A tryptophan in a surface loop was the most distinctive residue of this site on a DUF429 domain-containing protein from Thermus. A hydrophobic patch lay beside it, bordered by polar loops and charged side chains. The binder was a helical miniprotein of 63 residues.

Target sequence: MVRMGVDPGAWISAVAVVRVEREEAEILHAEMVPNELLSSRVADLVEAHGVEEAVIERPSKGPWKRGVSKEHLKVLKAVGDEVEKVLEERGVSVKRPLPSRADAWYGEGSPGWRQRLTGLLRPSEEDVRAVLRGLARRKALKGPVPRTKHLVDAVGMTLV

Starting binder: MTPDEVVDEFFRRAAESERGREVLRRMSPAEREELREDLRDMYIETGAADLDVLVAVMRRDDD

Modelled complex:
């Protein structure tokens, strides 16, 4: 099946399109898109690749986000909401996971997508990248693995 | 151009208008750093930057 992963940013968002099969995946597209162009670009990618499902990260106020305003977080939510609307209008099934859930650190809640992907309690961006590189070395992930963290996240979201 | 030069060019062009300067002033240090990283990432991954679109949006005189 073909999945789209979206990591919303305040000005620029990451979009990845991945064909996901039972034992392997292929990166079909990975792109940092200015938000002004995001809705039209997402629609184009759905049509071009036949996207069936999407995963759009919900904003999280984690430790590294300290000093980010509430307005900034509202923008992130709004970007994700608009992309979700565009996708749903085109019959794409959408999920909105958190990257990491604090209650999962104590074994009490559902894990976020980074925790599910890595199997770690407090996964870093480097941990996500390491998983993707490991899959590529085993030929379970085909296509060029992105070099940048937000695209690595967009790809990673599609794999869980 | 290097990724750092692309980022510097964006901020220079954004600051050429009063609206752009005001938008930049309102950004926290963390928010500004996030934008820098996103611009670098866009350039690194594509080899091109859509600076014109982003500059136009930042300098736009509407709400």
């Amino acid at each position: 099946m073909v999945r789209m992963g979206v990591d919303p940013g305040a000005w620029i968002s990451a979009v990845a399109v991945v064909r996901v099969e039972r034992e392997e995946a292929e990166i079909l597209h990975a792109e940092m898109v200015p938000n002004e162009l995001l809705s039209s670009r997402v629609a184009d990618l759905v049509e071009a690749h036949g996207v069936e499902e999407a995963v759009i990260e919900r904003p999280s106020k984690g430790p590294w986000k300290r000093g980010v305003s509430k307005e900034h977080l509202k923008v992130l939510k709004a970007v994700g909401d608009e992309v979700e609307k565009v996708l749903e209008e085109r019959g794409v099934s959408v999920k909105r996971p958190l990257p990491s859930r604090a209650d999962a650190w104590y074994g009490e809640g559902s894990p976020g997508w980074r925790q599910r992907l890595t199997g770690l309690l407090r996964p870093s961006e480097e941990d996500v990248r390491a998983v993707l590189r490991g899959l590529a070395r085993r030929k379970a992930l085909k296509g060029p693995v992105p070099r940048t963290k937000h695209l690595v996240d967009a790809v990673g979201m599609t794999l869980v | 151009m290097t990724p750092d030069e692309v980022v510097d060019e964006f901020f220079r062009r954004a600051a050429e208008s009063e609206r752009g300067r005001e938008v930049l002033r309102r950004m926290s240090p963390a928010e500004r750093e996030e934008l820098r990283e996103d611009l670098r990432d866009m350039y690194i991954e594509t080899g091109a930057a859509d600076l014109d679109v982003l500059v136009a949006v930042m300098r736009r005189d509407d709400d």

The binder's third helix made most of the contacts, running from the target's Gly67–Ser69 loop, past Trp11 and Ile12, to the Pro146–Thr148 loop. Its fourth helix lay against the target's Pro34, Glu36 and Leu37.

All structures here were computed, so every effect on binding is a prediction rather than a measurement. Each design added one substitution to the template, meaning the best sequence so far, and was compared with it.

## Thr46Asn

Thr46, on the binder's third helix, had no steady contact with the target. Replacing it with asparagine gave a design that outperformed the starting binder in silico and became the template. Asn46 hydrogen-bonded to the backbone of the target's Met32. Its amide reaches farther than threonine's hydroxyl, which probably put this strand within range.

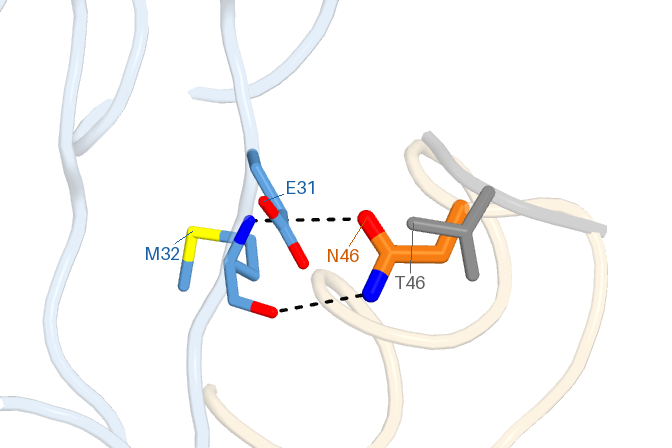
Thr46Asn beside the target's Glu31 and Met32, with the old side chain in gray, the new one in orange and target residues in blue. Dashes in these pictures mark polar contacts in a single prediction; the discussion ignores those that don't recur across predictions.

## Leu39Phe

The binder's Leu39, midway along the third helix, rested against the target's Ile12. With phenylalanine there, the design came out far behind in the prediction. The complex could not be modeled with confidence, leaving no new contacts to interpret. A rigid ring may have been a poor match for the space leucine filled.

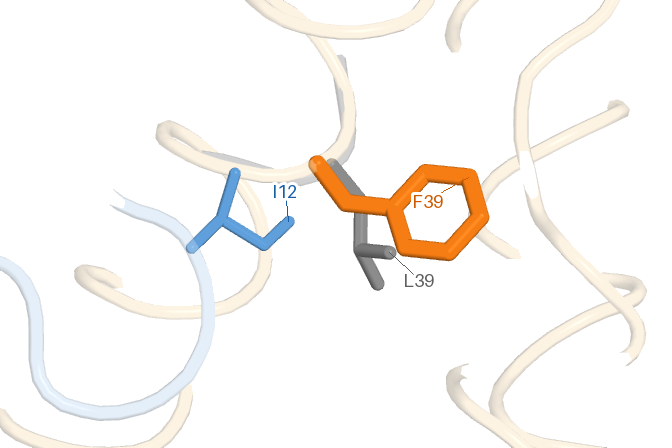
Leu39Phe next to the target's Ile12.

## Glu31Leu

Early in the third helix, the binder's Glu31 hydrogen-bonded to the side chain and backbone of the target's Ser69 and touched His72. Leucine in its place underperformed in silico. It still met His72, but could not hydrogen-bond to Ser69, and the binder's Ser28 also lost its bond to the target's Gly67 backbone. The glutamate seemed to secure this whole end of the interface.

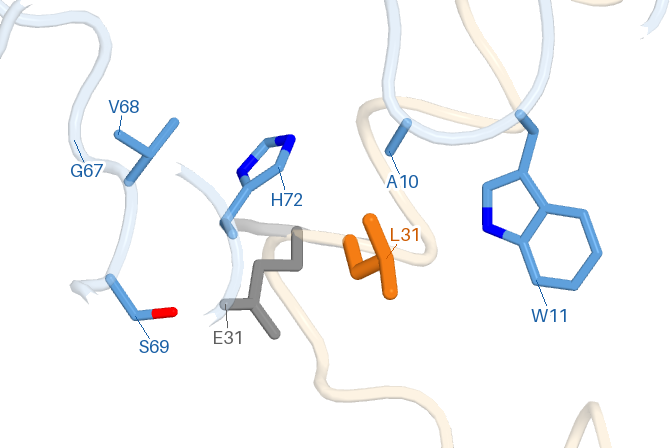
Glu31Leu with the target's Ala10, Trp11, Gly67, Val68, Ser69 and His72.

## Leu39Lys

This substitution put lysine in place of the binder leucine that lay against the target's Ile12. The design underperformed by a wide margin in silico, and no reliable binding arrangement emerged. Lysine lacks leucine's branching and brings a charge, both plausible liabilities beside a hydrophobic residue.

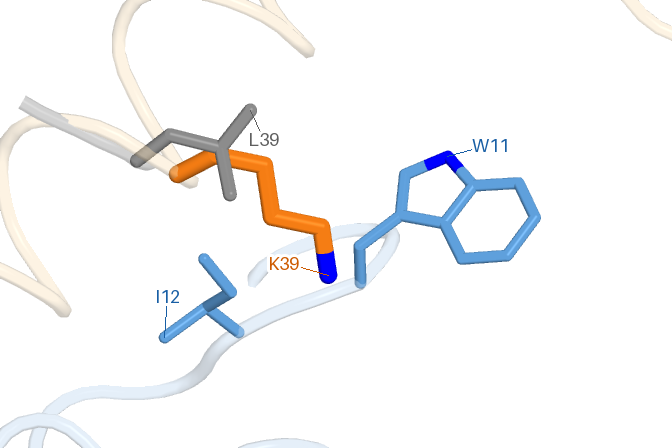
Leu39Lys laid onto the template's pose, near the target's Trp11 and Ile12.

## Asp41Asn

Asp41, on the binder's third helix, sat against the target's Thr148. Asparagine, similar in shape but uncharged, came out far behind in the prediction.

The Thr148 contact survived, but the binder's Glu37 lost its salt bridge to the target's Lys149. Farther away, the binder's Ser28 and Glu31 lost their bonds to the backbone of the target's Gly67 and Ser69. A negative charge near Lys149 and His150 may have helped position the entire helix.

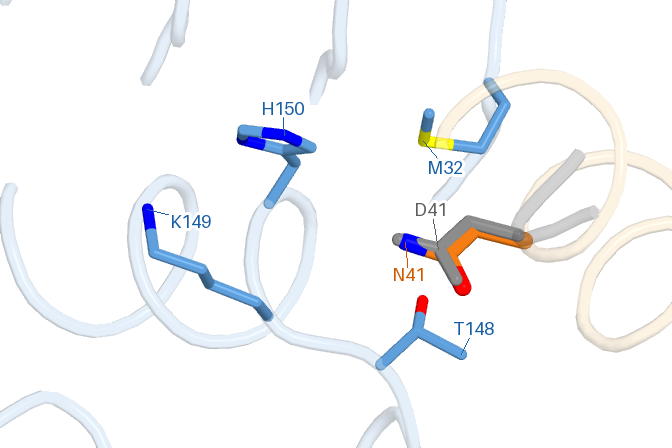
Asp41Asn with the target's Met32, Thr148, Lys149 and His150.

## Asp38Ser

The binder's Asp38, also on the third helix, touched the target's Ile12 and hydrogen-bonded to His150. Shortened to serine, it left the design behind the template in the prediction. Ser38 kept the Ile12 contact but not the bond to His150, probably because a small hydroxyl could not match the carboxylate's reach.

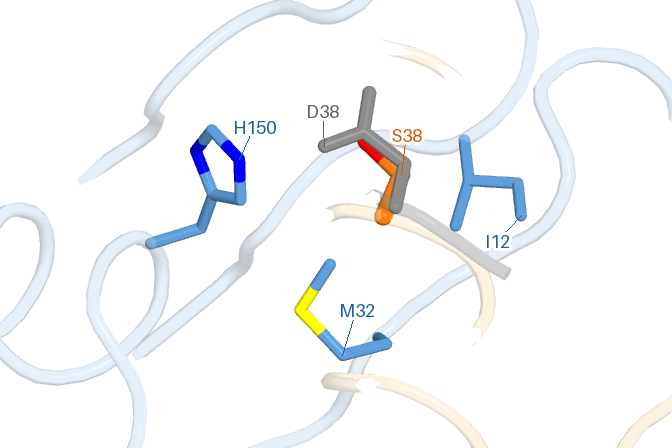
Asp38Ser with the target's Ile12, Met32 and His150.

## Leu39Met

Methionine offered a flexible, nonpolar replacement for the binder's Leu39, the neighbor of the target's Ile12. In silico, it underperformed badly. Met39 still touched Ile12, although the binder's Val53 lost contact with the target's Glu36. These contacts hardly explained so large a drop. Together with the phenylalanine and lysine results, it suggested that leucine's particular branched shape mattered.

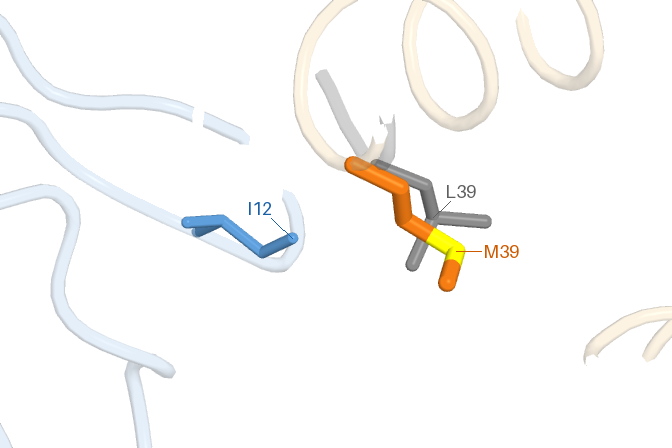
Leu39Met next to the target's Ile12.

## Val57Ala

On the binder's fourth helix, Val57 touched the target's Trp11 and Glu36. Trimming it to alanine put the design ahead in the prediction, and this became the template, with Asn46 retained. Ala57 touched only Glu36, so no new contact accounted for the gain. Alanine favors helices more than valine does, and its smaller size may have eased the fit.

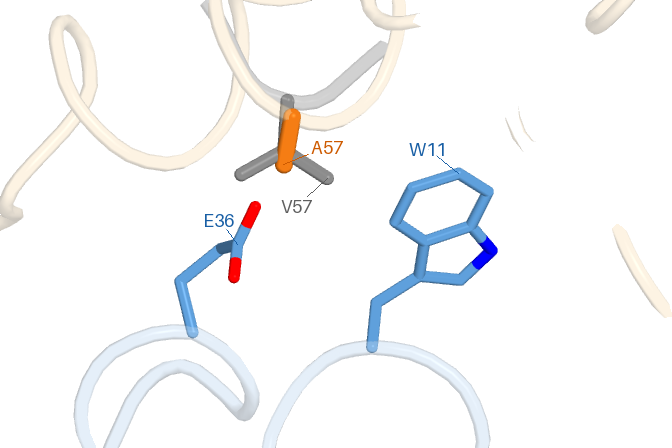
Val57Ala with the target's Trp11 and Glu36.

## Glu31Phe

In this template, the binder's Glu31 lay against the target's Val68 and His72 while hydrogen-bonding to Ser69. Phenylalanine here came out far behind in the prediction.

The ring met the target's Ala10 and His72, but the Ser69 bonds disappeared. The binder's Ser28 also let go of the target's Gly67, and its Val23 left Trp11. As with leucine, nonpolar contact apparently could not replace the hydrogen bonds.

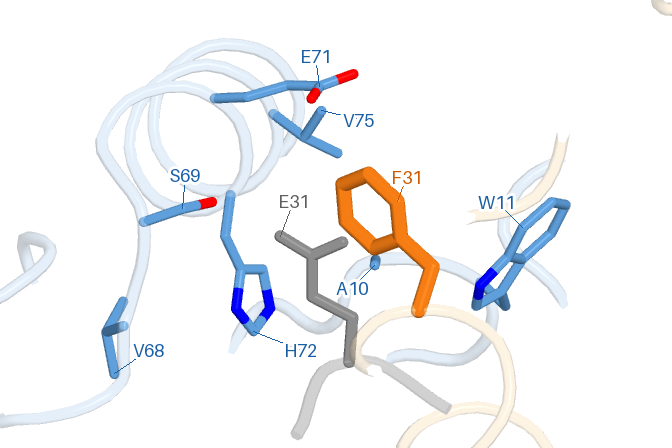
Glu31Phe with the target's Ala10, Trp11, Val68, Ser69, Glu71, His72 and Val75.

## Ala57Tyr

The binder's Ala57, which touched only the target's Glu36, was enlarged to tyrosine. The resulting design underperformed in silico, even though Tyr57 reached the target's Trp11 and Asn35 as well as Glu36. With alanine ahead of both valine and tyrosine, this position appeared to favor a small side chain over extra contact.

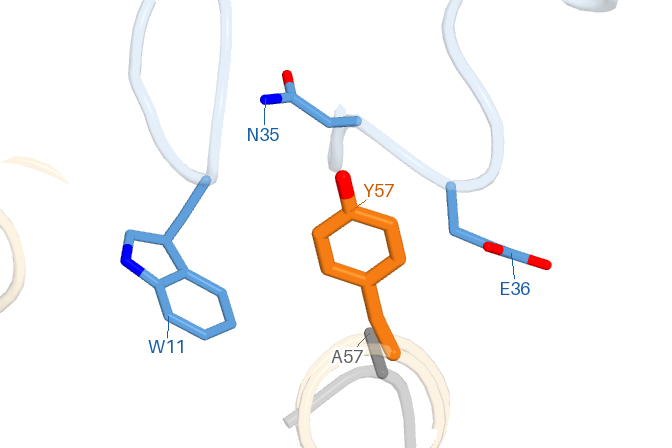
Ala57Tyr with the target's Trp11, Asn35 and Glu36.

## Ile44Glu

Late in the third helix, the binder's Ile44 leaned on the target's Thr148. A glutamate there fell far behind the template in the prediction.

Glu44 only grazed the target's Arg147, despite their opposite charges. The binder's Glu45 lost its Pro146 contact and its bond to the Thr148 side chain, and the binder's Glu31 slipped off Val68. Isoleucine's nonpolar bulk had probably helped keep the helix seated on the target's loop.

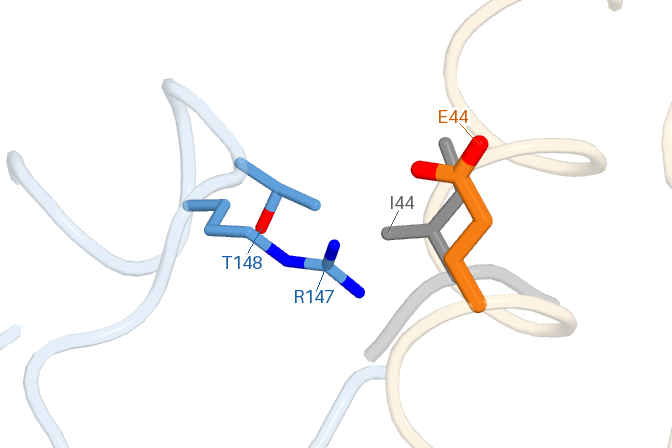
Ile44Glu beside the target's Arg147 and Thr148.

## Ile44Val

Valine, one carbon smaller, was the next replacement for the binder's Ile44 against the target's Thr148. It underperformed in silico, though less severely than glutamate. Val44 kept the Thr148 contact and its backbone hydrogen-bonded to the target's Arg147, while the binder's Ala57 lost touch with Glu36. The contacts offered no clear explanation, but valine may have filled the space less completely.

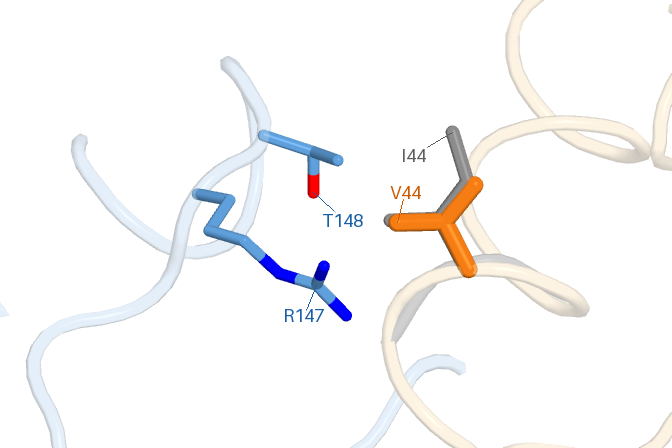
Ile44Val beside the target's Arg147 and Thr148.

## Asp50Tyr

Asp50, on the binder's fourth helix, had no lasting contact with the target. With tyrosine in its place, the design outperformed the template in silico and took over that role, carrying Asn46 and Ala57 along.

Tyr50 lay against the target's Glu31, Pro34 and Leu37 and hydrogen-bonded to that glutamate. The binder's Met42 lost contact with Pro34, but covering more hydrophobic surface and adding a polar bond apparently outweighed this.

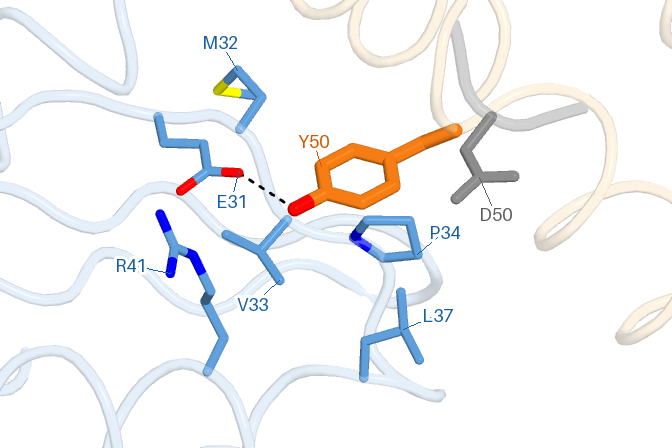
Asp50Tyr with the target's Glu31, Met32, Val33, Pro34, Leu37 and Arg41.

## Tyr50Phe

Changing the binder's Tyr50 to phenylalanine removed just the hydroxyl from a residue that bonded to the target's Glu31 and covered Pro34 and Leu37. The design came out far behind in the prediction.

Phe50 still covered Pro34 and Leu37, but all contact with the target's Glu31 vanished, and the binder's Glu45 no longer rested on Arg147. This pointed to the hydroxyl as a major part of tyrosine's advantage.

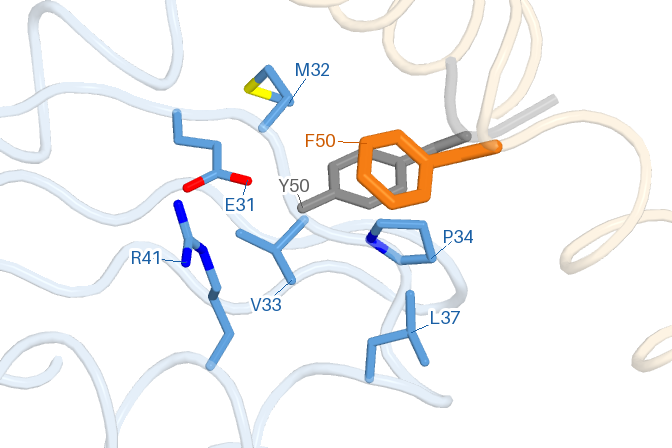
Tyr50Phe with the target's Glu31, Met32, Val33, Pro34, Leu37 and Arg41.

## Ser28Thr

In the loop before the third helix, the binder's Ser28 hydrogen-bonded to the backbone of the target's Gly67. Threonine finished about level in the prediction, so the template kept serine. Thr28 made the same bond, and its extra methyl group seemed to matter little.

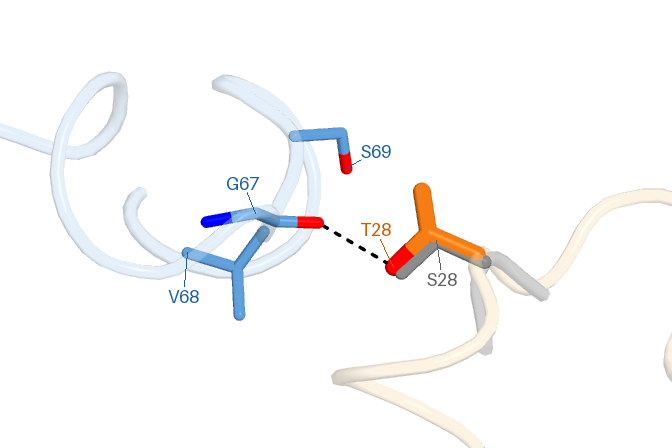
Ser28Thr beside the target's Gly67, Val68 and Ser69.

## Arg36Lys

The binder's Arg36 sat on the third helix without steadily touching the target. Swapping it for lysine made little difference in silico, and the swap was not carried forward. Lys36 also stayed clear of the target, and keeping the same charge away from the interface presumably disturbed little.

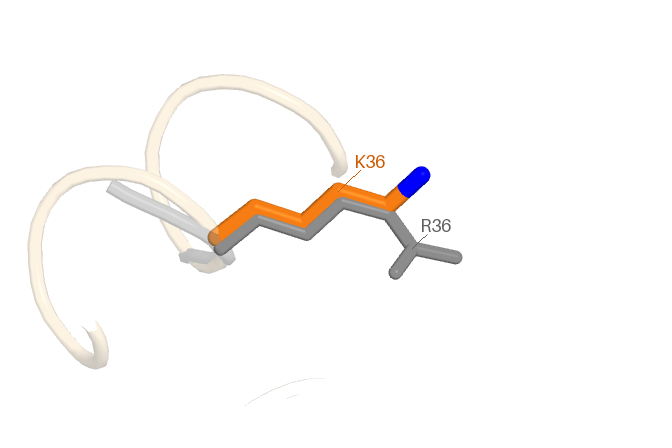
Arg36Lys, with no target residue close enough to be drawn.

## Ile44Arg

In this template, the binder's Ile44 touched the target's Thr148 and bonded through its backbone to Arg147. An arginine substitution underperformed heavily in silico.

Arg44 held no steady contact with the target. The binder's Glu45 came away from Pro146 and Arg147, and its Glu37 lost the salt bridge to Lys149. Repulsion from the target's basic residues may have contributed, but since glutamate also fared poorly, losing the nonpolar side chain was the likelier shared cause.

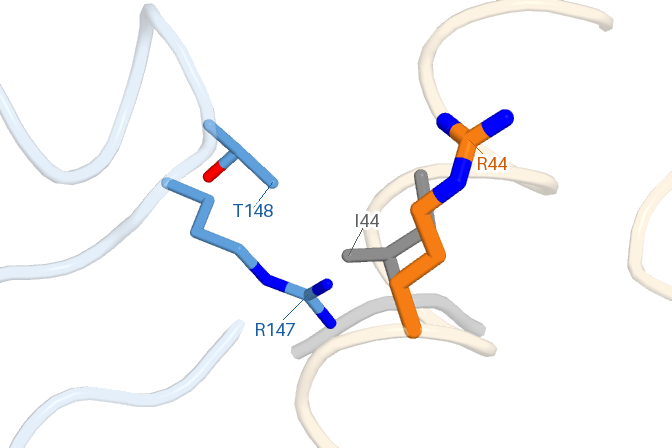
Ile44Arg beside the target's Arg147 and Thr148.

## Asp38Ser with Tyr50 and Ala57

Serine again replaced the binder's Asp38, which still touched the target's Ile12 and bonded to His150. This time the design came out far behind in the prediction, with no dependable model of the complex. The gains elsewhere had apparently not made the His150 bond dispensable, though why the penalty grew was unclear.

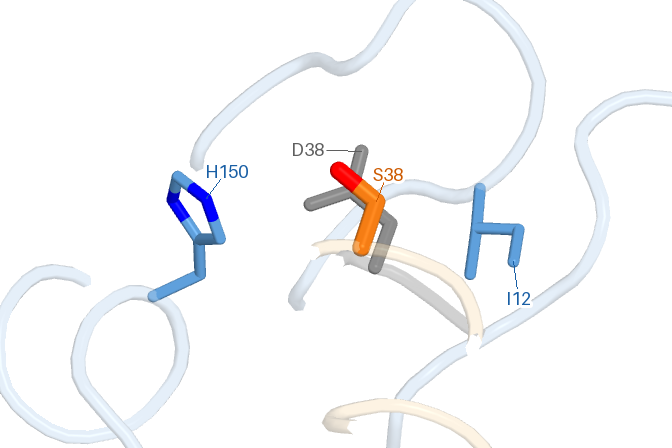
Asp38Ser laid onto the template's pose, near the target's Ile12 and His150.

## What the predictions favored

The best design combined Thr46Asn, Asp50Tyr and Val57Ala. It far outperformed the starting binder in silico, and its interface was modeled with confidence.

Final binder: MTPDEVVDEFFRRAAESERGREVLRRMSPAEREELREDLRDMYIENGAAYLDVLVAAMRRDDD

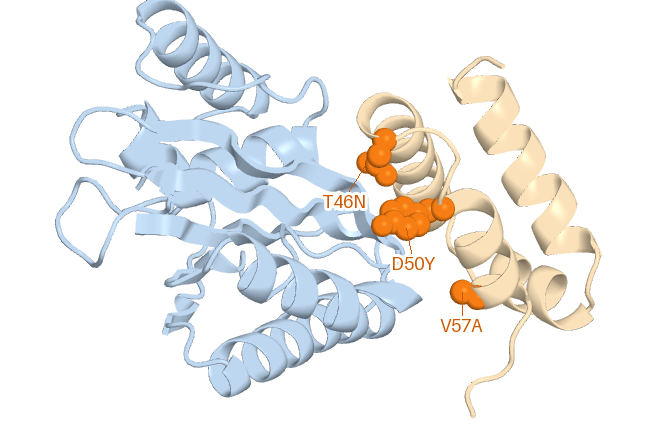
The final complex, with the target in pale blue, the binder in pale orange and the substituted side chains as orange spheres.

At the center, the predictions favored nonpolar cover for the target's Trp11 and Ile12, supplied by the binder's Val23, Met27, Leu35, Leu39, Met42, Leu54 and Met58. Of these, only position 39 was varied, and it preferred leucine to aromatic, charged or unbranched replacements.

Along the third helix, they favored acidic binder residues: Glu31 for the target's Ser69, Asp38 for His150, and Asp41 near Thr148 and Lys149. The binder's Ile44 suited the target's Thr148, beside Glu45, which was never varied but hydrogen-bonded to the same loop. Either serine or threonine served at binder position 28, facing the target's Gly67.

The predicted gains came from an amide at binder position 46 for the target's Met32 backbone, a small side chain at 57, and a tyrosine at 50 that paired ring contact on Pro34 and Leu37 with a bond to the target's Glu31. The changes to avoid, by these predictions, were removing that hydroxyl, neutralizing the acids at binder positions 31, 38 and 41, shrinking or charging position 44, and adding bulk at 57.